User: The target is a pyridoxamine 5'-phosphate oxidase family protein.

Target sequence: MGAAEHPESPADTARRLLSRIAYATLATADSSGRPWATPVWLAARDDLTEFFWLSRPETRHSRNLAERPDLSFVVYDSTTPVGGAEALYVEAVAQQPAGGELSDAIAVFSAASVSRGERAWAEADVTGASPLRLYRARATELYVLDPDERRVRVDPRDSRSTSE

Starting minibinder sequence: GPSLRELAAGLSKDDVRALLDAIERGFSAFLFFMAYFSIDLDERASESARSSGILASIVRRNPDKRDELRRELREALR

Co-folded model of the target and the binder:
């Protein structure tokens, strides 16, 4: 990227980072507040309102979320040189969607999986006899880093357009 | 440590079917994702979930054991 005439918007920074990095580190806690961190392979809705992953419900992070659905997570590139840090920070509430919400969620996750060169996923892969379930995090706050590595808020509803 | 037969015998039928399905689709990223989906387990998790992760990890590190694992999983369904 050459010298920018206009800085990338925070939402565009988030989308670019999510397009490069498939793993997020979840921060969860049990009912007593004991923190826990674990990575998941994350899919994102393009409007940055919802995020999805698959896990066994028996995993510690999934058991934590069953007790306390509030979480945060980070997507970051650990390979950048000093001074070039890029990260997305999300605060969210997670649950297993059901019914029509599950159908929508698995379609988003499957599209992300295919776009990364992986298999397609169907509802049967995450229900019934399957050991896996789909989790959905609804974002309440998002932040990225500016060029000085300070967190700036992302407003996914910021719809500024050149047609104004 | 436990053999592939011992680990497979400790699996629920649901986990046996899921692992067989992953193997039949190819040893690729799906088997490694099955192991990944099990990495955050502790002693509170079922024996089946923990054994599934161990089996996936063994075959990831030892691809020549794919056919043996497939045979043991098929036997465990009977």
């Amino acid at each position: 990227m050459g010298a920018a005439e206009h800085p990338e918007s925070p939402a565009d920074t988030a989308r670019r980072l999510l397009s490069r990095i498939a793993y997020a580190t979840l921060a969860t806690a049990d009912s007593s507040g004991r923190p826990w961190a674990t990575p998941v392979w994350l899919a994102a809705r393009d409007d940055l309102t919802e995020f999805f992953w698959l896990s066994r419900p028996e995993t510690r992070h999934s058991r934590n979320l069953a007790e306390r659905p509030d979480l945060s997570f980070v997507v970051y590139d650990s390979t950048t040189p000093v001074g070039g840090a890029e990260a997305l920070y999300v605060e969210a509430v997670a649950q297993q969607p059901a019914g029509g919400e599950l159908s929508d969620a698995i379609a988003v996750f499957s599209a992300a999986s295919v776009s990364r060169g992986e298999r397609a996923w169907a509802e049967a892969d995450v229900t019934g006899a399957s050991p896996l379930r789909l989790y959905r995090a609804r974002a309440t706050e998002l932040y990225v880093l500016d060029p000085d590595e300070r967190r700036v808020r992302v407003d996914p509803r910021d719809s500024r357009s050149t047609s104004e | 440590g436990p053999s592939l037969r011992e680990l497979a015998a400790g699996l629920s039928k649901d986990d046996v079917r899921a692992l067989l399905d992953a193997i039949e689709r190819g040893f690729s990223a799906f088997l490694f994702f099955m192991a990944y989906f099990s990495i955050d387990l502790d002693e509170r998790a079922s024996e089946s979930a923990r054994s599934s992760g161990i089996l996936a990890s063994i075959v990831r590190r030892n691809p020549d054991k794919r056919d043996e694992l497939r045979r043991e999983l098929r036997e465990a369904l009977r």

All structures and outcomes here are computed, with no experimental confirmation.

In which direction does G53A move binding?

Reply: Binder Gly53, in helix 4, has no steady target contact. Predicted binding improves, making this mutant the current lead. Ala53 only grazes target Arg56, but binder Phe27 gains contact with target Arg119 and Trp121, and binder Phe30 with target Asp125. Alanine may help indirectly by steadying its helix.

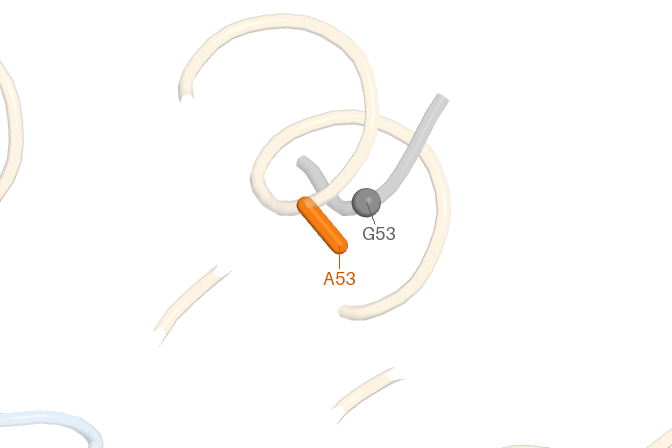
G53A, with the old residue gray and the new orange; target residues, blue in other close-ups, are too distant to appear. These views use one predicted model apiece and draw its polar contacts as dashes; the text goes by what most predictions agree on, which may be fewer bonds.

User: My colleague thinks A49Q binds more poorly than the current lead. Is that true?

Reply: Binder Ala49, also in helix 4, lightly touches target Arg56 and Glu58. The prediction sides with your colleague: binding is far poorer. The mutant has no reliable bound arrangement, so crowding by the longer glutamine is only a possible explanation.

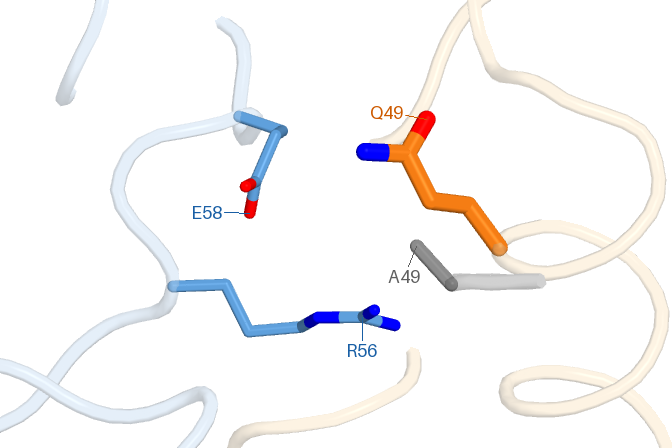
A49Q beside target Arg56 and Glu58.

User: Is binding increased, decreased or unchanged by S46D?

Reply: Binder loop residue Ser46 hydrogen-bonds to target Glu58 through both backbone and side chain. Predicted binding is greatly decreased. The binder cannot be placed with confidence, plausibly because aspartate replaces a hydrogen-bond donor with a negative charge that repels the glutamate.

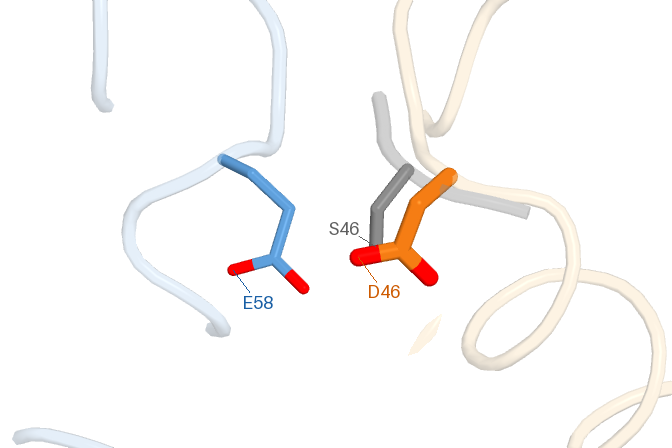
S46D beside target Glu58.

User: Is A49G favourable or unfavourable?

Reply: This removes the binder methyl group that brushes target Arg56 and Glu58. It is predicted to be unfavourable. Gly49 still brushes both, so the contacts do not explain the loss. Given the glutamine result, the position probably needs a residue that is both small and helix-stabilising.

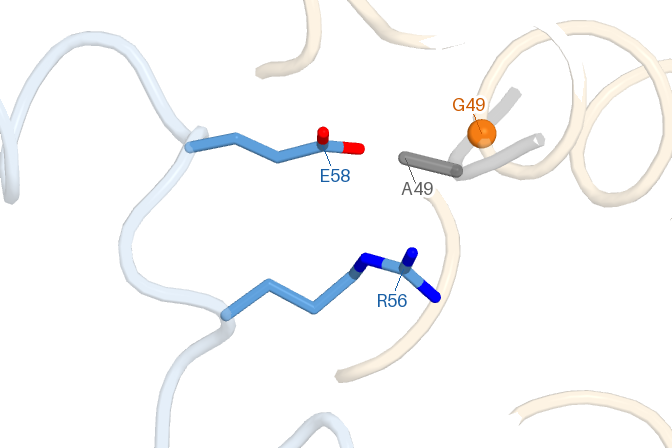
A49G with target Arg56 and Glu58.

User: Might F30W be expected to bind more poorly?

Reply: Binder Phe30, in helix 3, rests against target Trp121, Asp125, Pro131 and Leu132. Yes, poorer binding is expected. Trp30 holds no steady contact, and hydrogen bonds from binder Arg25 to target Arg119 and binder Ser52 to target Arg56 disappear. The larger ring may fit badly and shift the binder.

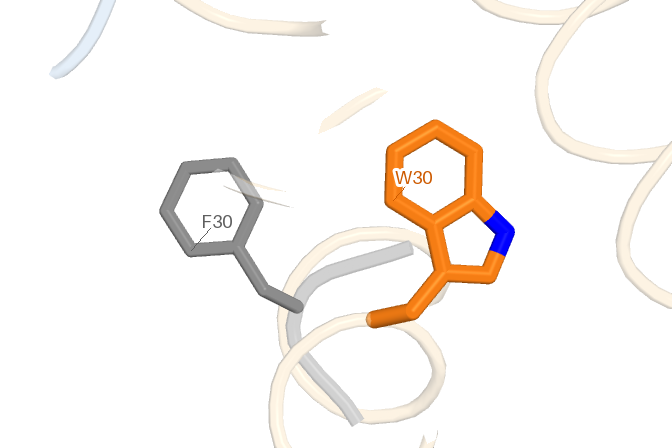
F30W, with the old binder laid onto the new pose and no target residue near enough to draw.

User: Would L41F be preferred over the current lead?

Reply: Binder Leu41, in the loop after helix 3, lies against target Arg56, Glu58 and Thr59. No, neither is predicted to bind better, so leucine stays. Phe41 keeps the contacts with target Arg56 and Thr59 but loses Glu58, suggesting that a larger hydrophobic group fits without adding anything.

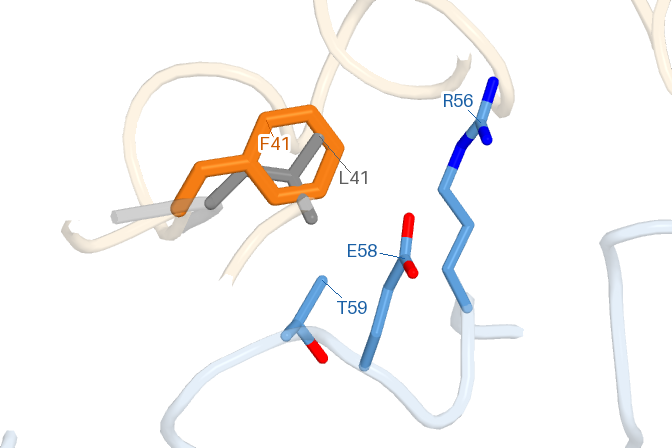
L41F among target Arg56, Glu58 and Thr59.

User: Which way does binding go with L41Y?

Reply: Tyrosine replaces the same binder leucine against target Arg56, Glu58 and Thr59. Predicted binding deteriorates sharply, and no dependable complex emerges. Since phenylalanine is tolerated, the likely problem is the added hydroxyl, which may clash or be buried without a partner.

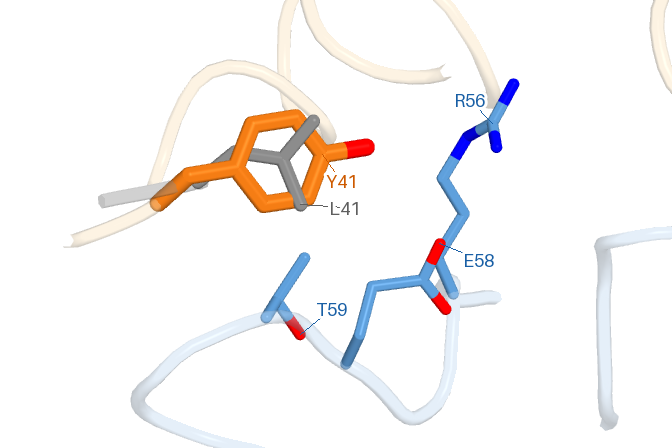
L41Y among target Arg56, Glu58 and Thr59.

User: My colleague expects F27D to weaken binding. What is your opinion?

Reply: Binder Phe27, in the loop before helix 3, leans on target Arg119 and Trp121. The mutant is actually predicted to bind more strongly, so G53A+F27D becomes the current lead. Asp27 still touches target Arg119 and now forms a salt bridge with it. That pairing seems to outweigh binder Arg25 losing its bonds to target Arg119 and Asp125.

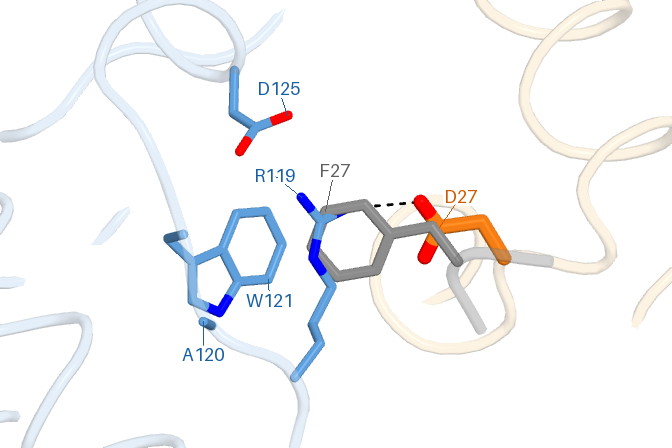
F27D with target Arg119, Ala120, Trp121 and Asp125.

User: How would you classify the effect of D40S?

Reply: Binder Asp40, ending helix 3, hydrogen-bonds to target Trp36, Arg60 and His61 and touches Thr59. Predicted binding is essentially unchanged, and aspartate stays. Ser40 keeps only the backbone-to-backbone hydrogen bond with target Arg60. The aspartate's other contacts may do little more than repay the cost of stripping water from its charge.

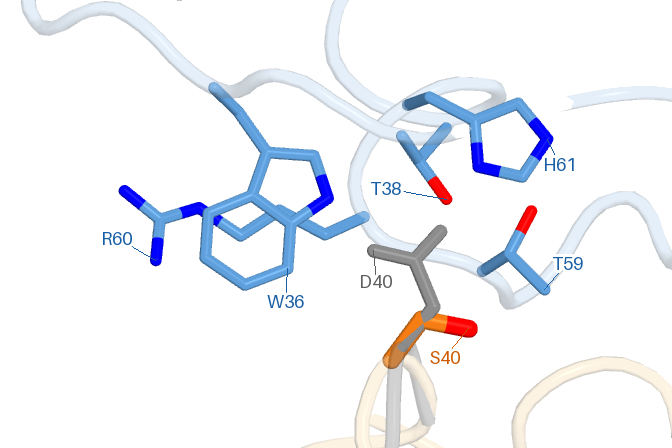
D40S with target Trp36, Thr38, Thr59, Arg60 and His61.

User: Does R44W favour or disfavour binding?

Reply: Binder loop residue Arg44 sits against target Arg63, although both are positive. The change is computed to be highly unfavourable. There is no trustworthy pose to explain why, but a rigid, bulky ring may not fit where flexible arginine does. Removing an apparent charge conflict does not guarantee a gain.

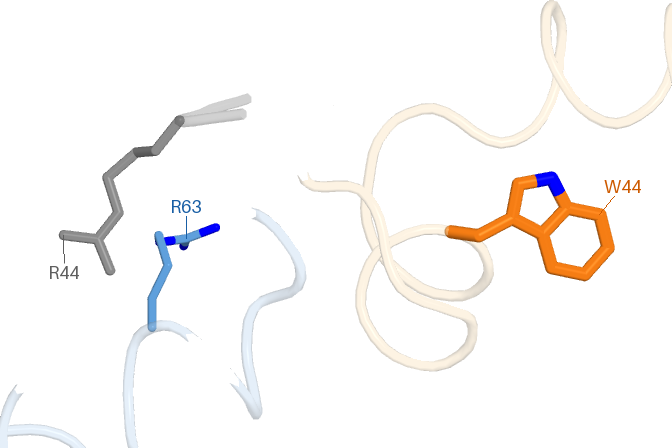
R44W laid onto the earlier design's pose, beside target Arg63.

User: Should I expect poorer binding from A29P?

Reply: Binder Ala29, early in helix 3, contacts target Arg119. Yes, poorer binding is expected. Pro29 has no lasting contact, and binder Phe30 loses target Trp121, although binder Asp40 gains target Thr38. Proline's constrained backbone may distort the start of the helix.

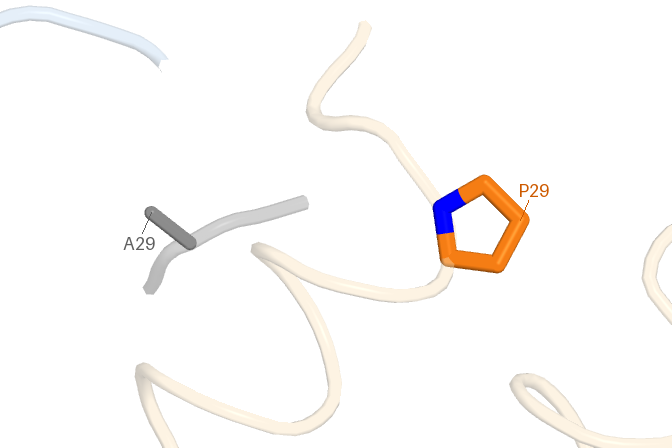
A29P, with the old binder laid onto the new pose and no target residue close enough to show.

User: Is F37Q preferable to the current lead for engaging the target?

Reply: Binder Phe37, in helix 3, rests on target Pro39. Yes, predicted binding is better, and G53A+F27D+F37Q becomes the current lead. Gln37 hydrogen-bonds to target Ser55 and His61 and lies against that histidine. Binder Tyr36 also gains a hydrogen bond to the backbone of target Leu54, and binder Asp40 one to target Thr38. The amide probably satisfies polar groups that a phenyl ring cannot.

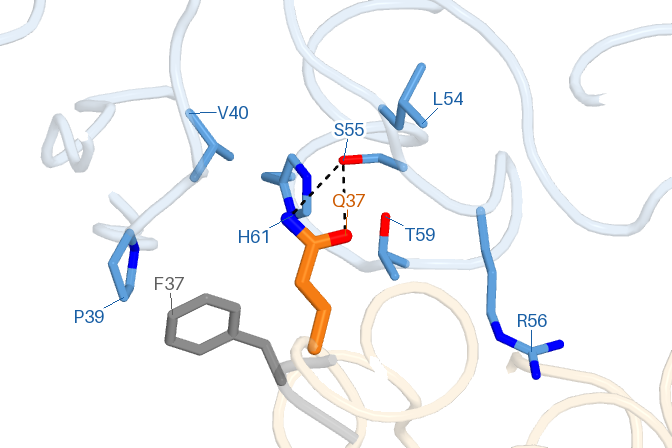
F37Q with target residues including Pro39, Leu54, Ser55 and His61.

User: Does binding move up or down with Q37V?

Reply: This replaces the binder glutamine bonded to target Ser55 and His61. Modelled binding deteriorates. Val37 merely skims target Ser55, Arg56 and Thr59, while binder Met34 and Tyr36 lose hydrogen bonds to target Arg56 and Leu54, respectively. Valine is shorter and, like phenylalanine, nonpolar, which supports a role for the amide.

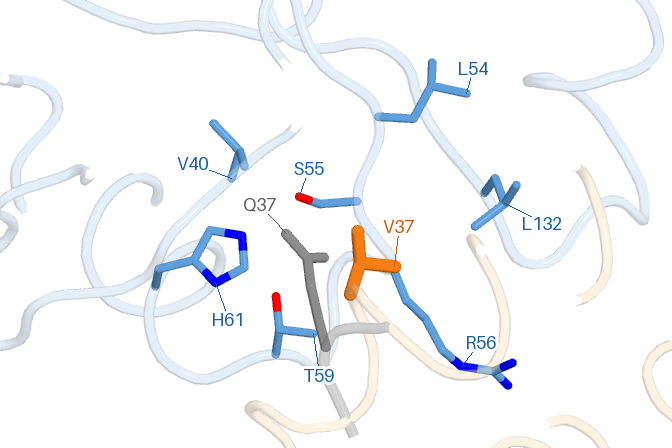
Q37V with target residues including Ser55, Arg56, Thr59 and His61.

User: Is my colleague justified in thinking D27G binds more poorly?

Reply: Binder Asp27 holds the salt bridge to target Arg119. Yes, predicted binding is far poorer. Gly27 makes no steady contact, and a new backbone hydrogen bond from binder Gly26 to that arginine does not compensate. Losing the charge pair probably hurts, and consecutive glycines may also loosen the loop.

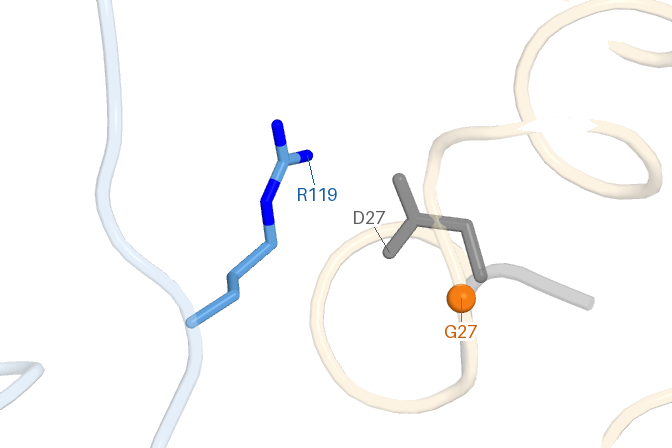
D27G beside target Arg119.

User: On the current lead, does F30W increase binding, decrease it or leave it unchanged?

Reply: Binder Phe30 still meets target Trp121, Asp125, Pro131 and Leu132. Predicted binding is again decreased. This time Trp30 keeps all those partners except Asp125, but binder Met34, Tyr36 and Gln37 lose hydrogen bonds to target Arg56, Leu54 and Ser55, respectively. Accommodating the larger ring seems to disturb the rest of helix 3.

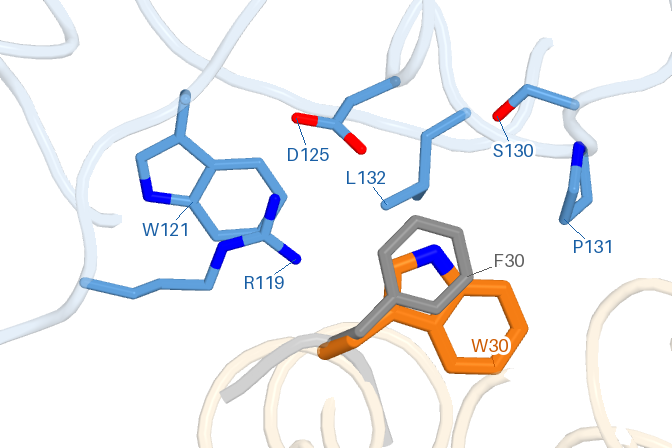
F30W with target residues including Trp121, Asp125, Pro131 and Leu132.

User: Would you call F32S favourable or unfavourable?

Reply: Binder Phe32, in helix 3, makes only glancing contact with target Tyr23. The prediction is unfavourable. Ser32 has no steady partner, binder Phe30 loses target Asp125, and binder Met34 and Tyr36 lose their bonds to target Arg56 and Leu54. The ring may help position the helix despite its marginal contact.

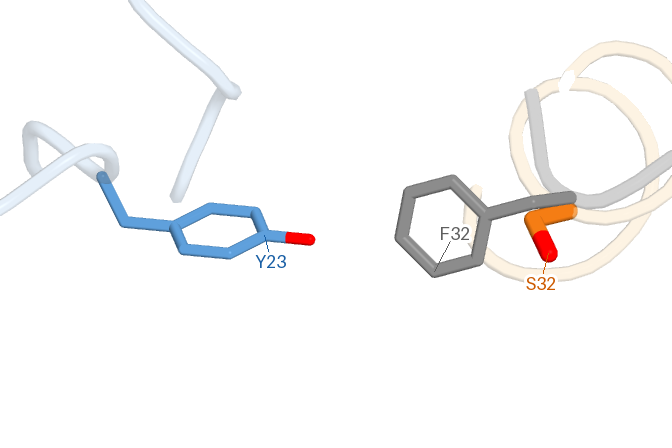
F32S beside target Tyr23.

User: Might F30N weaken binding?

Reply: Asparagine replaces the binder ring lying against target Trp121, Asp125, Pro131 and Leu132. Yes, much poorer binding is expected. Asn30 scarcely reaches target Arg119, Trp121 and Leu132. A small polar group probably cannot cover this largely hydrophobic patch, whereas tryptophan appears too large for it.

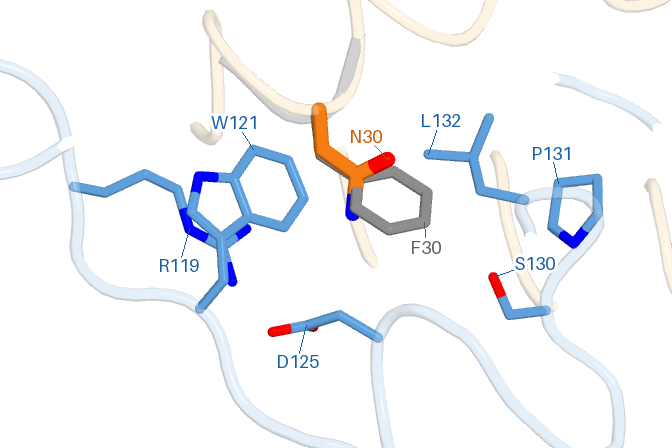
F30N with target residues including Arg119, Trp121, Pro131 and Leu132.

User: Would you choose D15R over the current lead?

Reply: Binder Asp15, in helix 2, just brushes target Pro131. No, the current lead is predicted to bind far better. Arg15 forms a salt bridge with target Glu58 but approaches the positive target Arg56, and binder Ser46 loses its backbone bond to that glutamate. Repulsion and the disturbed loop contact probably outweigh the new pairing.

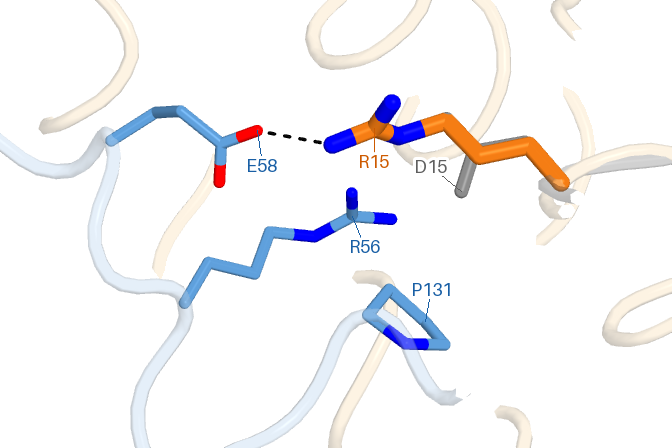
D15R with target Arg56, Glu58 and Pro131.

User: Which design is best overall, and what does this target want from a binder?

Reply: The best is G53A+F27D+F37Q, which has a confidently modelled interface and is predicted to bind far better than the start.

Final sequence: GPSLRELAAGLSKDDVRALLDAIERGDSAFLFFMAYQSIDLDERASESARSSAILASIVRRNPDKRDELRRELREALR

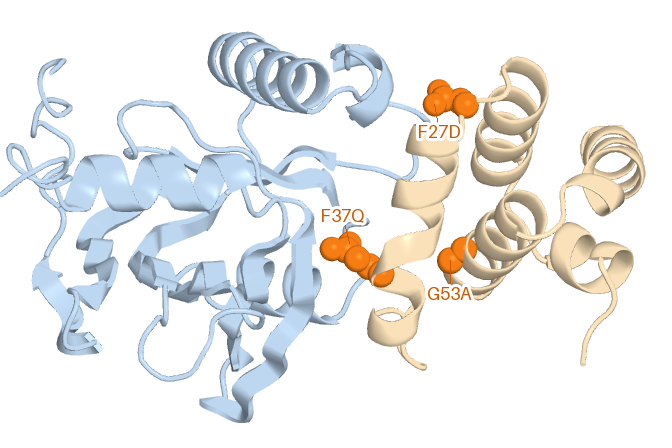
The final complex, with the target pale blue, the binder pale orange and the side chains of G53A+F27D+F37Q as orange spheres.

The predictions favour an interface built around binder helix 3. Position 30 prefers phenylalanine against target Trp121, Pro131 and Leu132, while position 37 prefers glutamine, able to hydrogen-bond to target Ser55 and His61. Binder Phe33 and Tyr36 add aromatic packing, though no mutant tests them. In the binder's loops, the favoured residues are aspartate at 27, facing target Arg119, serine at 46, facing target Glu58, and leucine or phenylalanine at 41. Alanine suits helical positions 29, 49 and 53, Phe32 is worth keeping, and position 40 accepts aspartate or serine.

The binder changes with the largest predicted penalties are arginine at 15, glycine at 27, asparagine at 30, tyrosine at 41, tryptophan at 44, aspartate at 46 and glutamine at 49. Together they suggest avoiding new charges that oppose binding near target Arg56 and Glu58, extra bulk at positions 44 and 49, and anything that gives up the salt bridge to target Arg119 or uncovers the neighbouring hydrophobic patch.